# Recognizing a Strand Edge on a CarD-Family Regulator

An exposed β-strand offers a partner backbone hydrogen bonds, but water offers them too. A binder must pair with the strand while fitting its side chains to the neighbouring surface. On this CarD-family transcriptional regulator from Eubacteriales, possibly a single domain of the protein, that surface mixed aromatic and aliphatic groups with polar loops and lysines.

Target sequence: MFLVNHYIMYGVVGICRIRSIGNLDGEGLDPAKLYYTLEPLQSNGSTIYTPVENNKVRMRSIISREEAVKLIQEVPQLKPIRILDDKRCEQIYKEALKENDCCELLQLFKYLSDKEYKRSGNNQKLSAMDKKYMDLIKSRLFGELAIVLGIPCEKAESEIVERIEATKVKGK

Starting minibinder, 66 residues: MSEKLKQEEAVEIKLKVAEEKGVKYSDAEEVRKGLNAAYGIDADDVFISITREKLLELAEAYFDEQ

Here is the predicted structure of the unmutated complex.
């Protein structure tokens, strides 16, 4: 059970703050059923009411500060996800954004960064589909890290991008 | 304010946007599904409360994708 004022990752919506826990009044609603009231940080002007006993949308607490620092430090050693069939990329991206596993999202970010780098060497850009998901993955990953570390999203991104760029300069 | 009243207001707004876009009318059930879908939620026991301005923005994007 998550606590009021804690941050969670809520499915494809991403980072939310728990505002309250309580019952909902309404026609056809079970008055004994408890709901989280969620405030999405990246979707201003909306509130989400989701059952406390929820098995339909993936939910987890944000990672600890220690986990975030370790993740950033391990960027150079973290192997990119290997995608053998380009036709399966979009499904892999979609599933990762529902799961919200930081390590997996970082591996996908590294994969897409490598792909973008290689294509730029041939005067090409990422496909529209790859660019769309790269932006979503960046927003999700760096949004969580920013909250955990108490820093701007841009700074969380630069820490990771600099470490990725260092491996490319070495010719790897 | 009850969840039913909020949903009726959302339906009215979404139908107005549909008319402006020249698309077929949606009923209340279709509007609720569209709102949850705009948030990537495939669950019938999740409810979304939203400002008028944000609802108009999402309704417009939803119908542009149809």
């Amino acid at each position: 059970m998550f606590l009021v004022n804690h941050y969670i990752m809520y499915g494809v919506v991403g980072i939310c703050r728990i505002r309250s826990i309580g019952n909902l009044d309404g026609e056809g609603l079970d008055p004994a059923k408890l709901y989280y009231t969620l405030e999405p940080l990246q979707s201003n002007g909306s509130t989400i009411y989701t059952p406390v006993e929820n098995n339909k949308v993936r939910m987890r607490s944000i990672i600890s500060r220690e986990e975030a620092v370790k993740l950033i430090q391990e960027v150079p050693q973290l192997k990119p996800i290997r995608i053998l069939d380009d036709k399966r990329c979009e499904q892999i991206y979609k599933e990762a954004l529902k799961e919200n596993d930081c390590c997996e999202l970082l591996q996908l970010f590294k994969y897409l960064s490598d792909k973008e780098y290689k294509r730029s060497g041939n005067n090409q850009k990422l496909s529209a589909m790859d660019k769309k998901y790269m932006d979503l993955i960046k927003s999700r990953l760096f949004g969580e890290l920013a909250i955990v570390l108490g820093i701007p999203c841009e700074k969380a991104e630069s820490e990771i991008v600099e470490r990725i760029e260092a491996t490319k300069v070495k010719g790897k | 304010m009850s969840e039913k009243l909020k949903q009726e207001e959302a339906v009215e707004i979404k139908l107005k946007v549909a008319e402006e876009k020249g698309v077929k009318y949606s009923d209340a059930e279709e509007v609720r599904k569209g709102l949850n879908a705009a948030y990537g939620i495939d669950a019938d026991d999740v409810f979304i409360s939203i400002t008028r301005e944000k609802l108009l923005e999402l309704a417009e994007a939803y119908f542009d994708e149809q």

All structures and binding outcomes here were predicted, and none was measured.

In the starting model, binder F47, S49 and T51 paired with the backbone of target Y49, T47 and G45. Binder D44 and D45 formed salt bridges with target K56 and K33. In each round, a script mutated the best design so far, called the template, and the variant was compared with it.

## Round 1: F47→L

F47→L ranked level with the template, which was retained. On the binder's second strand, phenylalanine had rested against target L24, L29, Y35 and Y49. Leucine kept only the L29 and Y49 contacts and the backbone bond, suggesting that a smaller hydrophobic group could do the essential work.

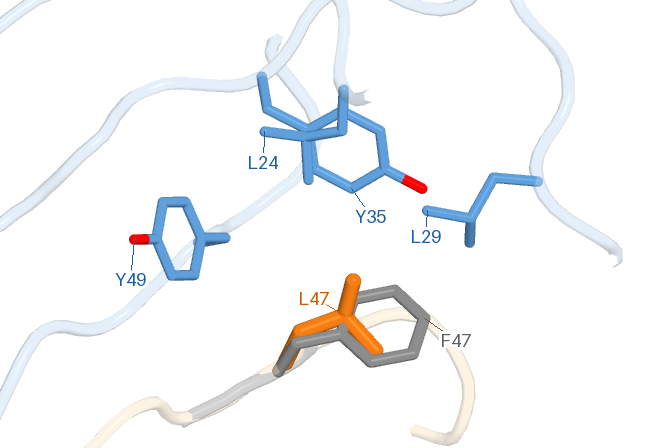
F47→L beside target L24, L29, Y35 and Y49, with the old side chain gray, the new one orange and target residues blue. These views use one predicted model apiece and draw its polar contacts as dashes; a bond that most other predictions lack is treated as absent in the text.

## Round 2: V46→M

V46→M underperformed in silico. Valine, in the loop leading into the second strand, had packed against target T50, whereas the variant could not be docked with confidence. Long, flexible methionine may have fitted poorly where a compact branched group had sat.

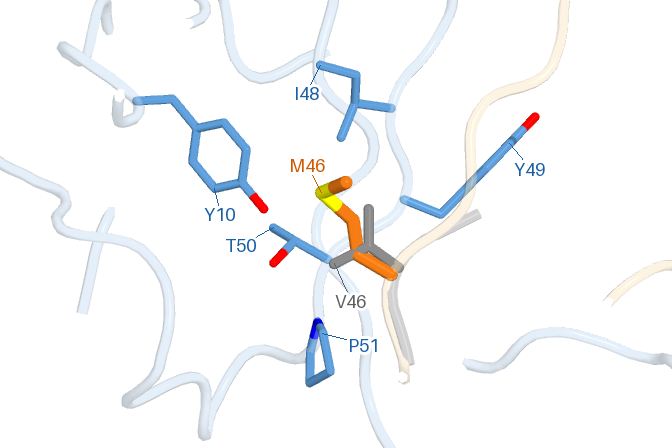
V46→M near target Y10, I48, Y49, T50 and P51.

## Round 3: G40→Y

G40→Y was less likely to bind, by the model. This loop glycine had only grazed target V12, and tyrosine left the complex without a reliable pose. Glycine permits backbone angles that other residues resist, so either strain or bulk could have been responsible.

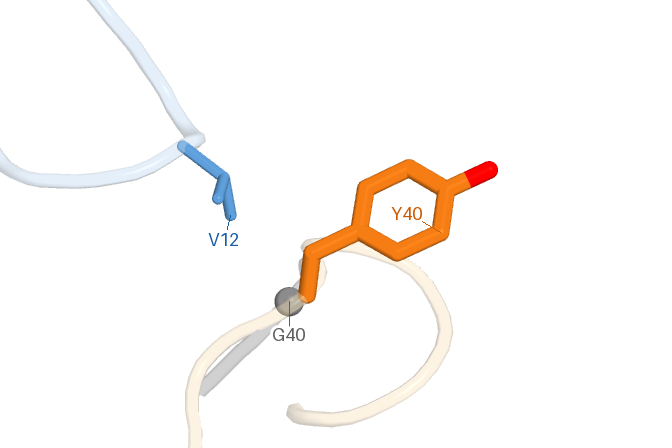
G40→Y near target V12.

## Round 4: Y39→L + I48→V

Y39→L + I48→V ranked about the same and was not adopted. Tyrosine on the binder's second helix had contacted target V13 and hydrogen-bonded to target S46; leucine merely brushed V13. Binder position 48 remained marginal. New contacts may have compensated, as binder K4 and I50 engaged target S46 and binder I41 reached target I48.

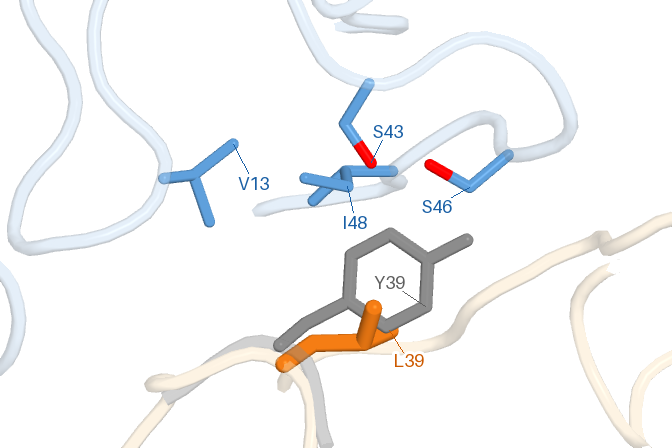
Y39→L among target V13, S43, S46 and I48.

## Round 5: E3→K

E3→K made no appreciable difference in silico, and the template stood. Glutamate on the binder's first strand had scarcely reached target Y49, and lysine found no lasting partner. With so little contact in this pose, the charge apparently mattered little.

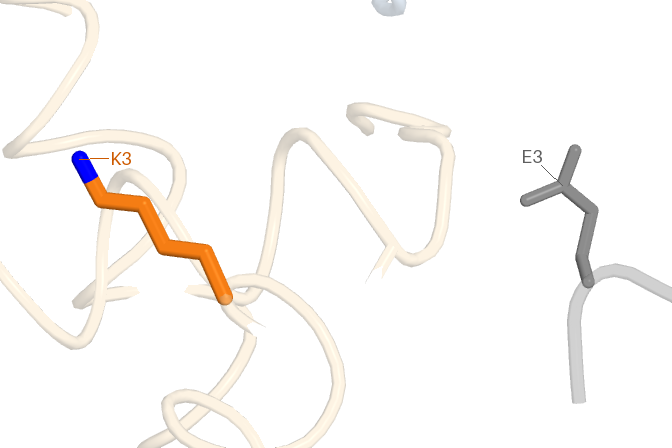
E3→K, with the old binder overlaid on the new pose and no target residue close enough to draw.

## Round 6: G40→F + V46→I

G40→F + V46→I ranked lower. The template's light touch on target V12 and packing against target T50 gave way to an uncertain pose. The result echoed the earlier aromatic replacement of binder G40, although this round could not separate the two mutations.

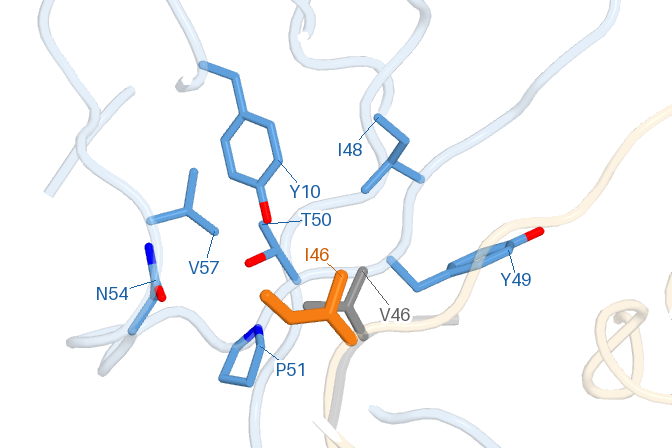
V46→I near target Y10, Y49, T50, P51 and their neighbours.

## Round 7: V46→Y + S49→N

V46→Y + S49→N underperformed in silico. Binder V46 had contacted target T50 and binder S49 had paired with target T47, but the variant yielded no trustworthy complex. Tyrosine may have been too large, or asparagine, a poor strand former, may have disturbed the pairing.

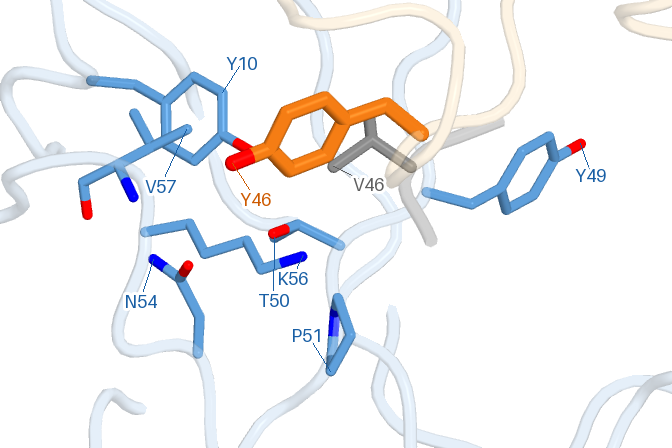
V46→Y near target Y10, T50, P51, K56 and their neighbours.

## Round 8: A43→D

A43→D was about as likely to bind, by the model, and was not kept. Aspartate lay against target K56 as the loop alanine had, without forming a salt bridge. Binder D44 already paired with that lysine, so another acid may have had little to add.

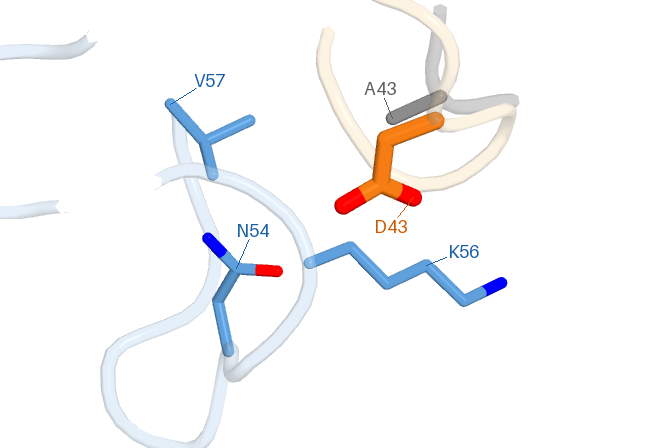
A43→D beside target N54, K56 and V57.

## Round 9: I41→A + V46→Q

I41→A + V46→Q ranked below the template and gave no dependable pose. Binder I41 had covered target Y10 and V13, while binder V46 had met target T50. Shrinking one loop side chain and making the other polar probably cost hydrophobic packing, in unknown shares.

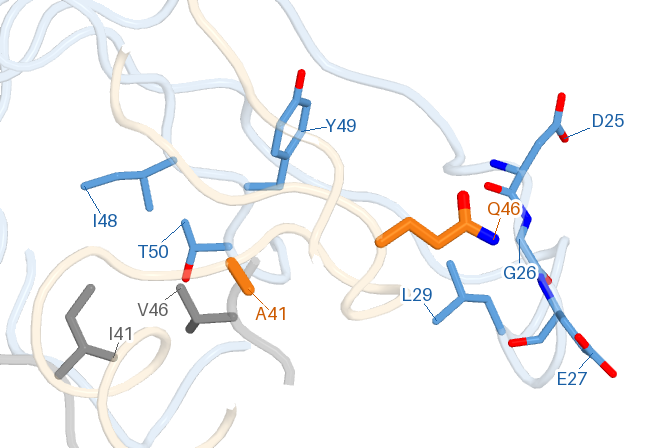
V46→Q + I41→A overlaid on the earlier design's pose, with target residues including L29, I48, Y49 and T50.

## Round 10: K14→F + I50→A

K14→F + I50→A outperformed the template in silico by a wide margin and replaced it. On the second strand, isoleucine had only skimmed target G45 and S46, whereas alanine settled against S46. Binder I41 gained contact with target I48, and binder K54 hydrogen-bonded to target S43.

The smaller side chain may have let the strand seat more closely. Binder position 14, on the first helix, had no steady target contact before or after, but could have influenced the fold. Neither mutation was tested alone.

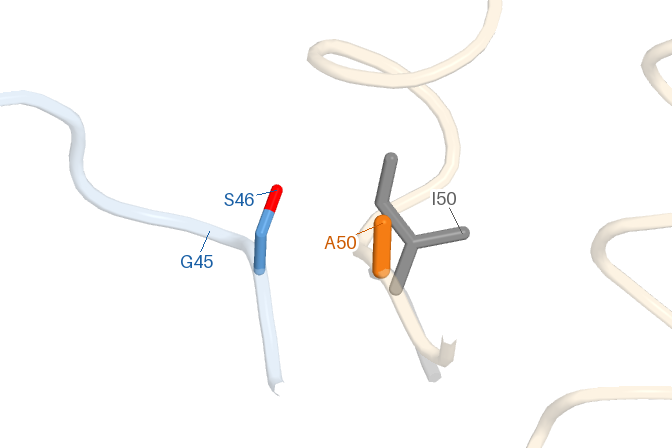
I50→A beside target G45 and S46.

## Round 11: K54→Q

K54→Q was much less likely to bind, by the model. From the binder's third helix, lysine had hydrogen-bonded to target S43 and lain against target G45. Glutamine produced no credible pose, suggesting that this polar loop favored lysine's reach or charge.

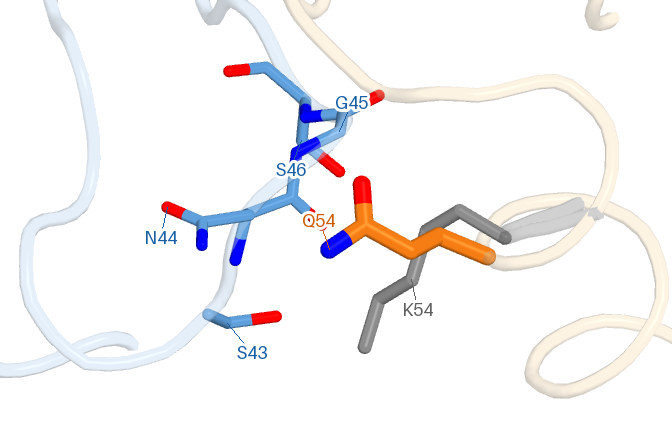
K54→Q overlaid on the earlier design's pose, near target S43, N44, G45 and S46.

## Round 12: A43→S + K54→Q

A43→S + K54→Q ranked far lower. Serine preserved the contact with target K56. Glutamine bonded to the backbone of target N44 in place of lysine's bond to S43, and binder T51 lost its pairing with target G45. New hydrogen bonds from binder K4 did not rescue the design. Given the preceding round, losing the lysine was the likelier cause.

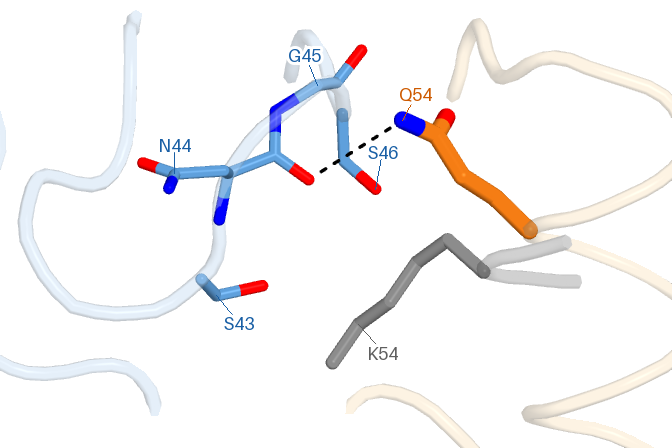
K54→Q beside target S43, N44, G45 and S46.

## Round 13: F47→Y

F47→Y outperformed the template in silico and was carried forward. Tyrosine kept the backbone bond to target Y49 and the packing on target L29, Y35 and Y49, but gave up L24. Binder L5 gained contact with target L29. A hydroxyl can suit a partly exposed ring, though it formed no new hydrogen bond to the target, and the contacts did not fully explain the gain.

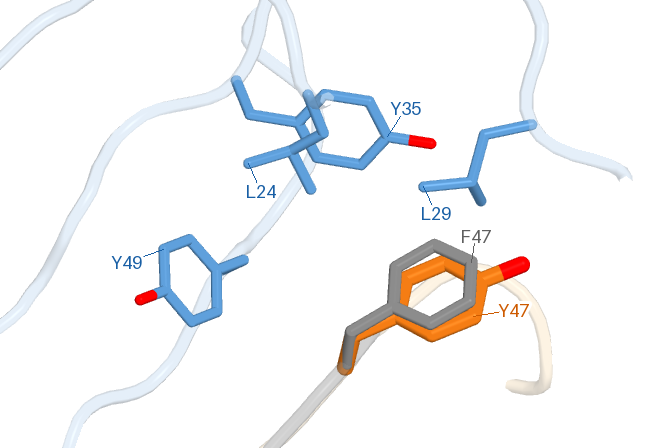
F47→Y among target L24, L29, Y35 and Y49.

## Round 14: I48→V + A50→I

I48→V + A50→I underperformed badly in silico. Binder position 48 stayed peripheral, and the restored isoleucine still touched target S46. Farther away, binder E3, well engaged in this template, lost hydrogen bonds to target N23, D25 and T37. Since I48→V had been tolerated in round 4, bulk at binder position 50 was the stronger suspect.

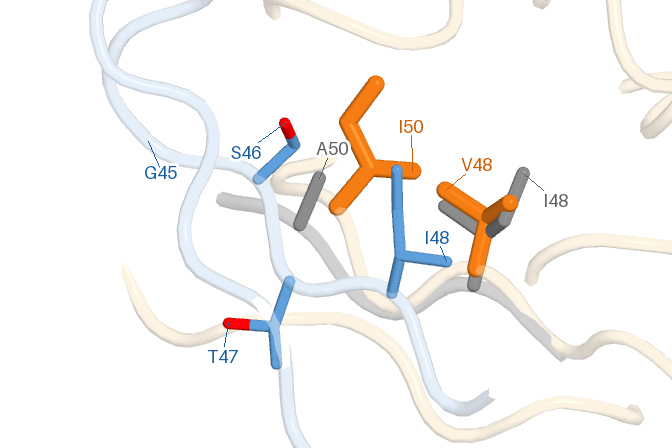
I48→V + A50→I along target G45, S46, T47 and I48.

## Round 15: I41→L + A50→Q

I41→L + A50→Q ranked far below the template. Leucine retained target Y10 and V13 but exchanged target I48 for V57. Glutamine touched target S46 and added a bond to the target N44 backbone, while binder E3 lost the same bonds as before. This again fitted a preference for a small residue 50, though leucine may have contributed.

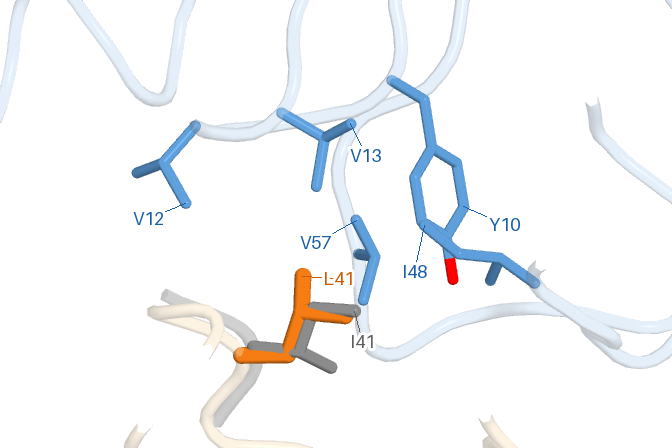
I41→L among target Y10, V12, V13, I48 and V57.

## Round 16: M1→V + I48→L

With M1→V + I48→L, binding was far less likely, by the model, and no confident pose emerged. Binder M1 had made a backbone bond to target N23, which valine could in principle also make, and binder I48 had hardly met the target. These contacts left the size of the drop unexplained.

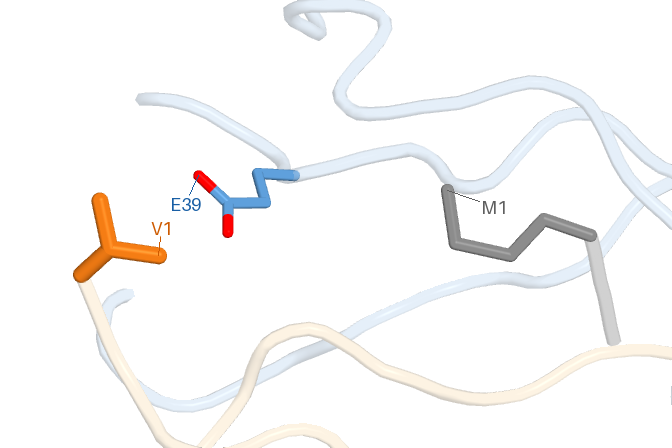
M1→V overlaid on the earlier design's pose, near target E39.

## Round 17: E3→G + S49→A

E3→G + S49→A ranked much lower. Glutamate had paired with the backbone of target N23 and D25 and hydrogen-bonded to target T37 and Y49. Glycine held none of these, and binder L5 also came away. Alanine kept serine's backbone bond to target T47, so a loosened first strand was the more plausible explanation.

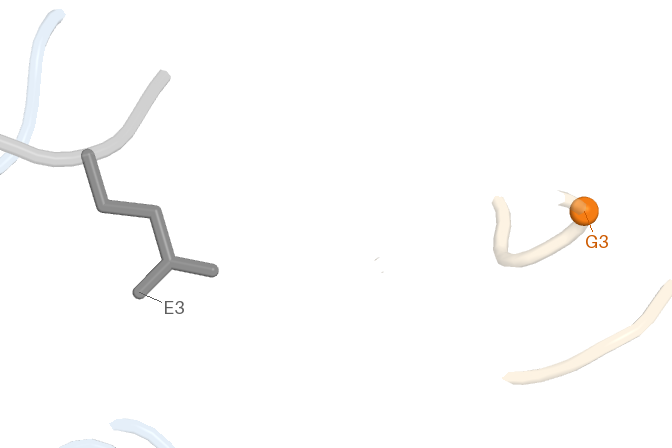
E3→G, with the old binder overlaid on the new pose and no target residue near enough to draw.

## Round 18: Y39→Q

Y39→Q underperformed in silico. Tyrosine had packed against and hydrogen-bonded to target S46, while glutamine only skirted target V13, S46 and I48. Leucine had been tolerated on the earlier template, so hydrophobic bulk may have mattered more than the hydrogen bond.

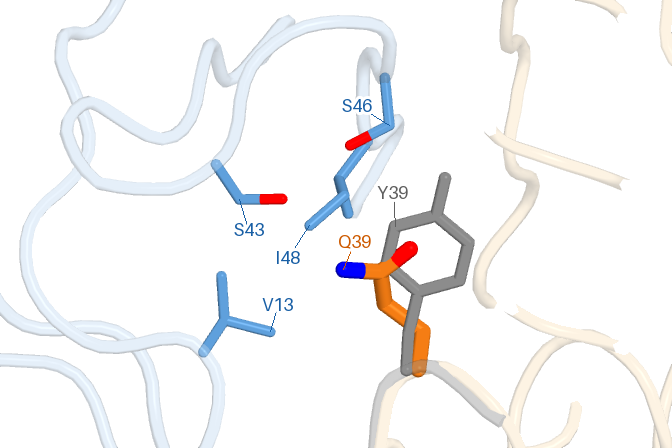
Y39→Q near target V13, S43, S46 and I48.

## Round 19: L5→A + V46→I

L5→A + V46→I ranked on a par with the template, which remained in place. Isoleucine kept valine's contact with target T50, pointing to G40→F as the likelier liability in round 6. Alanine lost leucine's contacts with target D25, L29 and Y49, while binder Y47 gained target L24. Binder E3 shed the same bonds as in rounds 14 and 15, so their loss alone probably did not explain those declines.

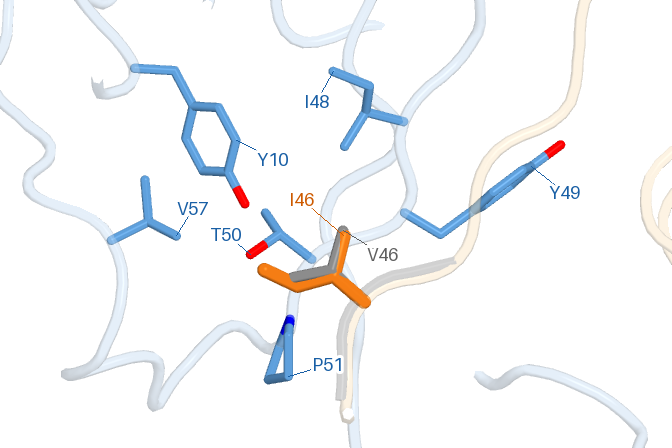
V46→I near target Y10, I48, Y49, T50, P51 and V57.

## The resulting design

The best design came from round 13 and carried K14→F + F47→Y + I50→A. It ranked far higher than the start, with a confidently predicted interface.

Final sequence: MSEKLKQEEAVEIFLKVAEEKGVKYSDAEEVRKGLNAAYGIDADDVYISATREKLLELAEAYFDEQ

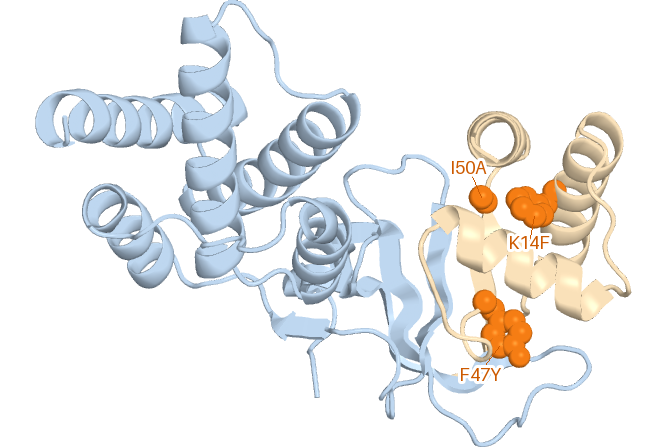
The final complex, with the target pale blue, the binder pale orange and side chains that differ from the start as orange spheres.

## What this target wants from a binder

The predictions favored backbone pairing from binder positions 47, 49 and 51 to target Y49, T47 and G45. Tyrosine was preferred at binder 47, against target L29, Y35 and Y49. Alanine appeared to suit binder 50, beside target S46, although it was never varied alone. Lysine was favored at binder 54, by target S43 and G45, even though its hydrogen bond was absent from the final model.

The best models also kept hydrophobic bulk at binder 39, isoleucine at 41 over target Y10, V13 and I48, and valine or isoleucine at 46 against target T50. Binder D44 and D45 met the target's lysines, and binder E3 joined the first strand to target N23 and D25, though the acids at 44 and 45 went untested.

The predictions argued against aromatics at binder 40, methionine at 46 and glutamine at 39 or 54. On evidence from paired mutations only, they also discouraged glycine at binder 3 and larger side chains at 50.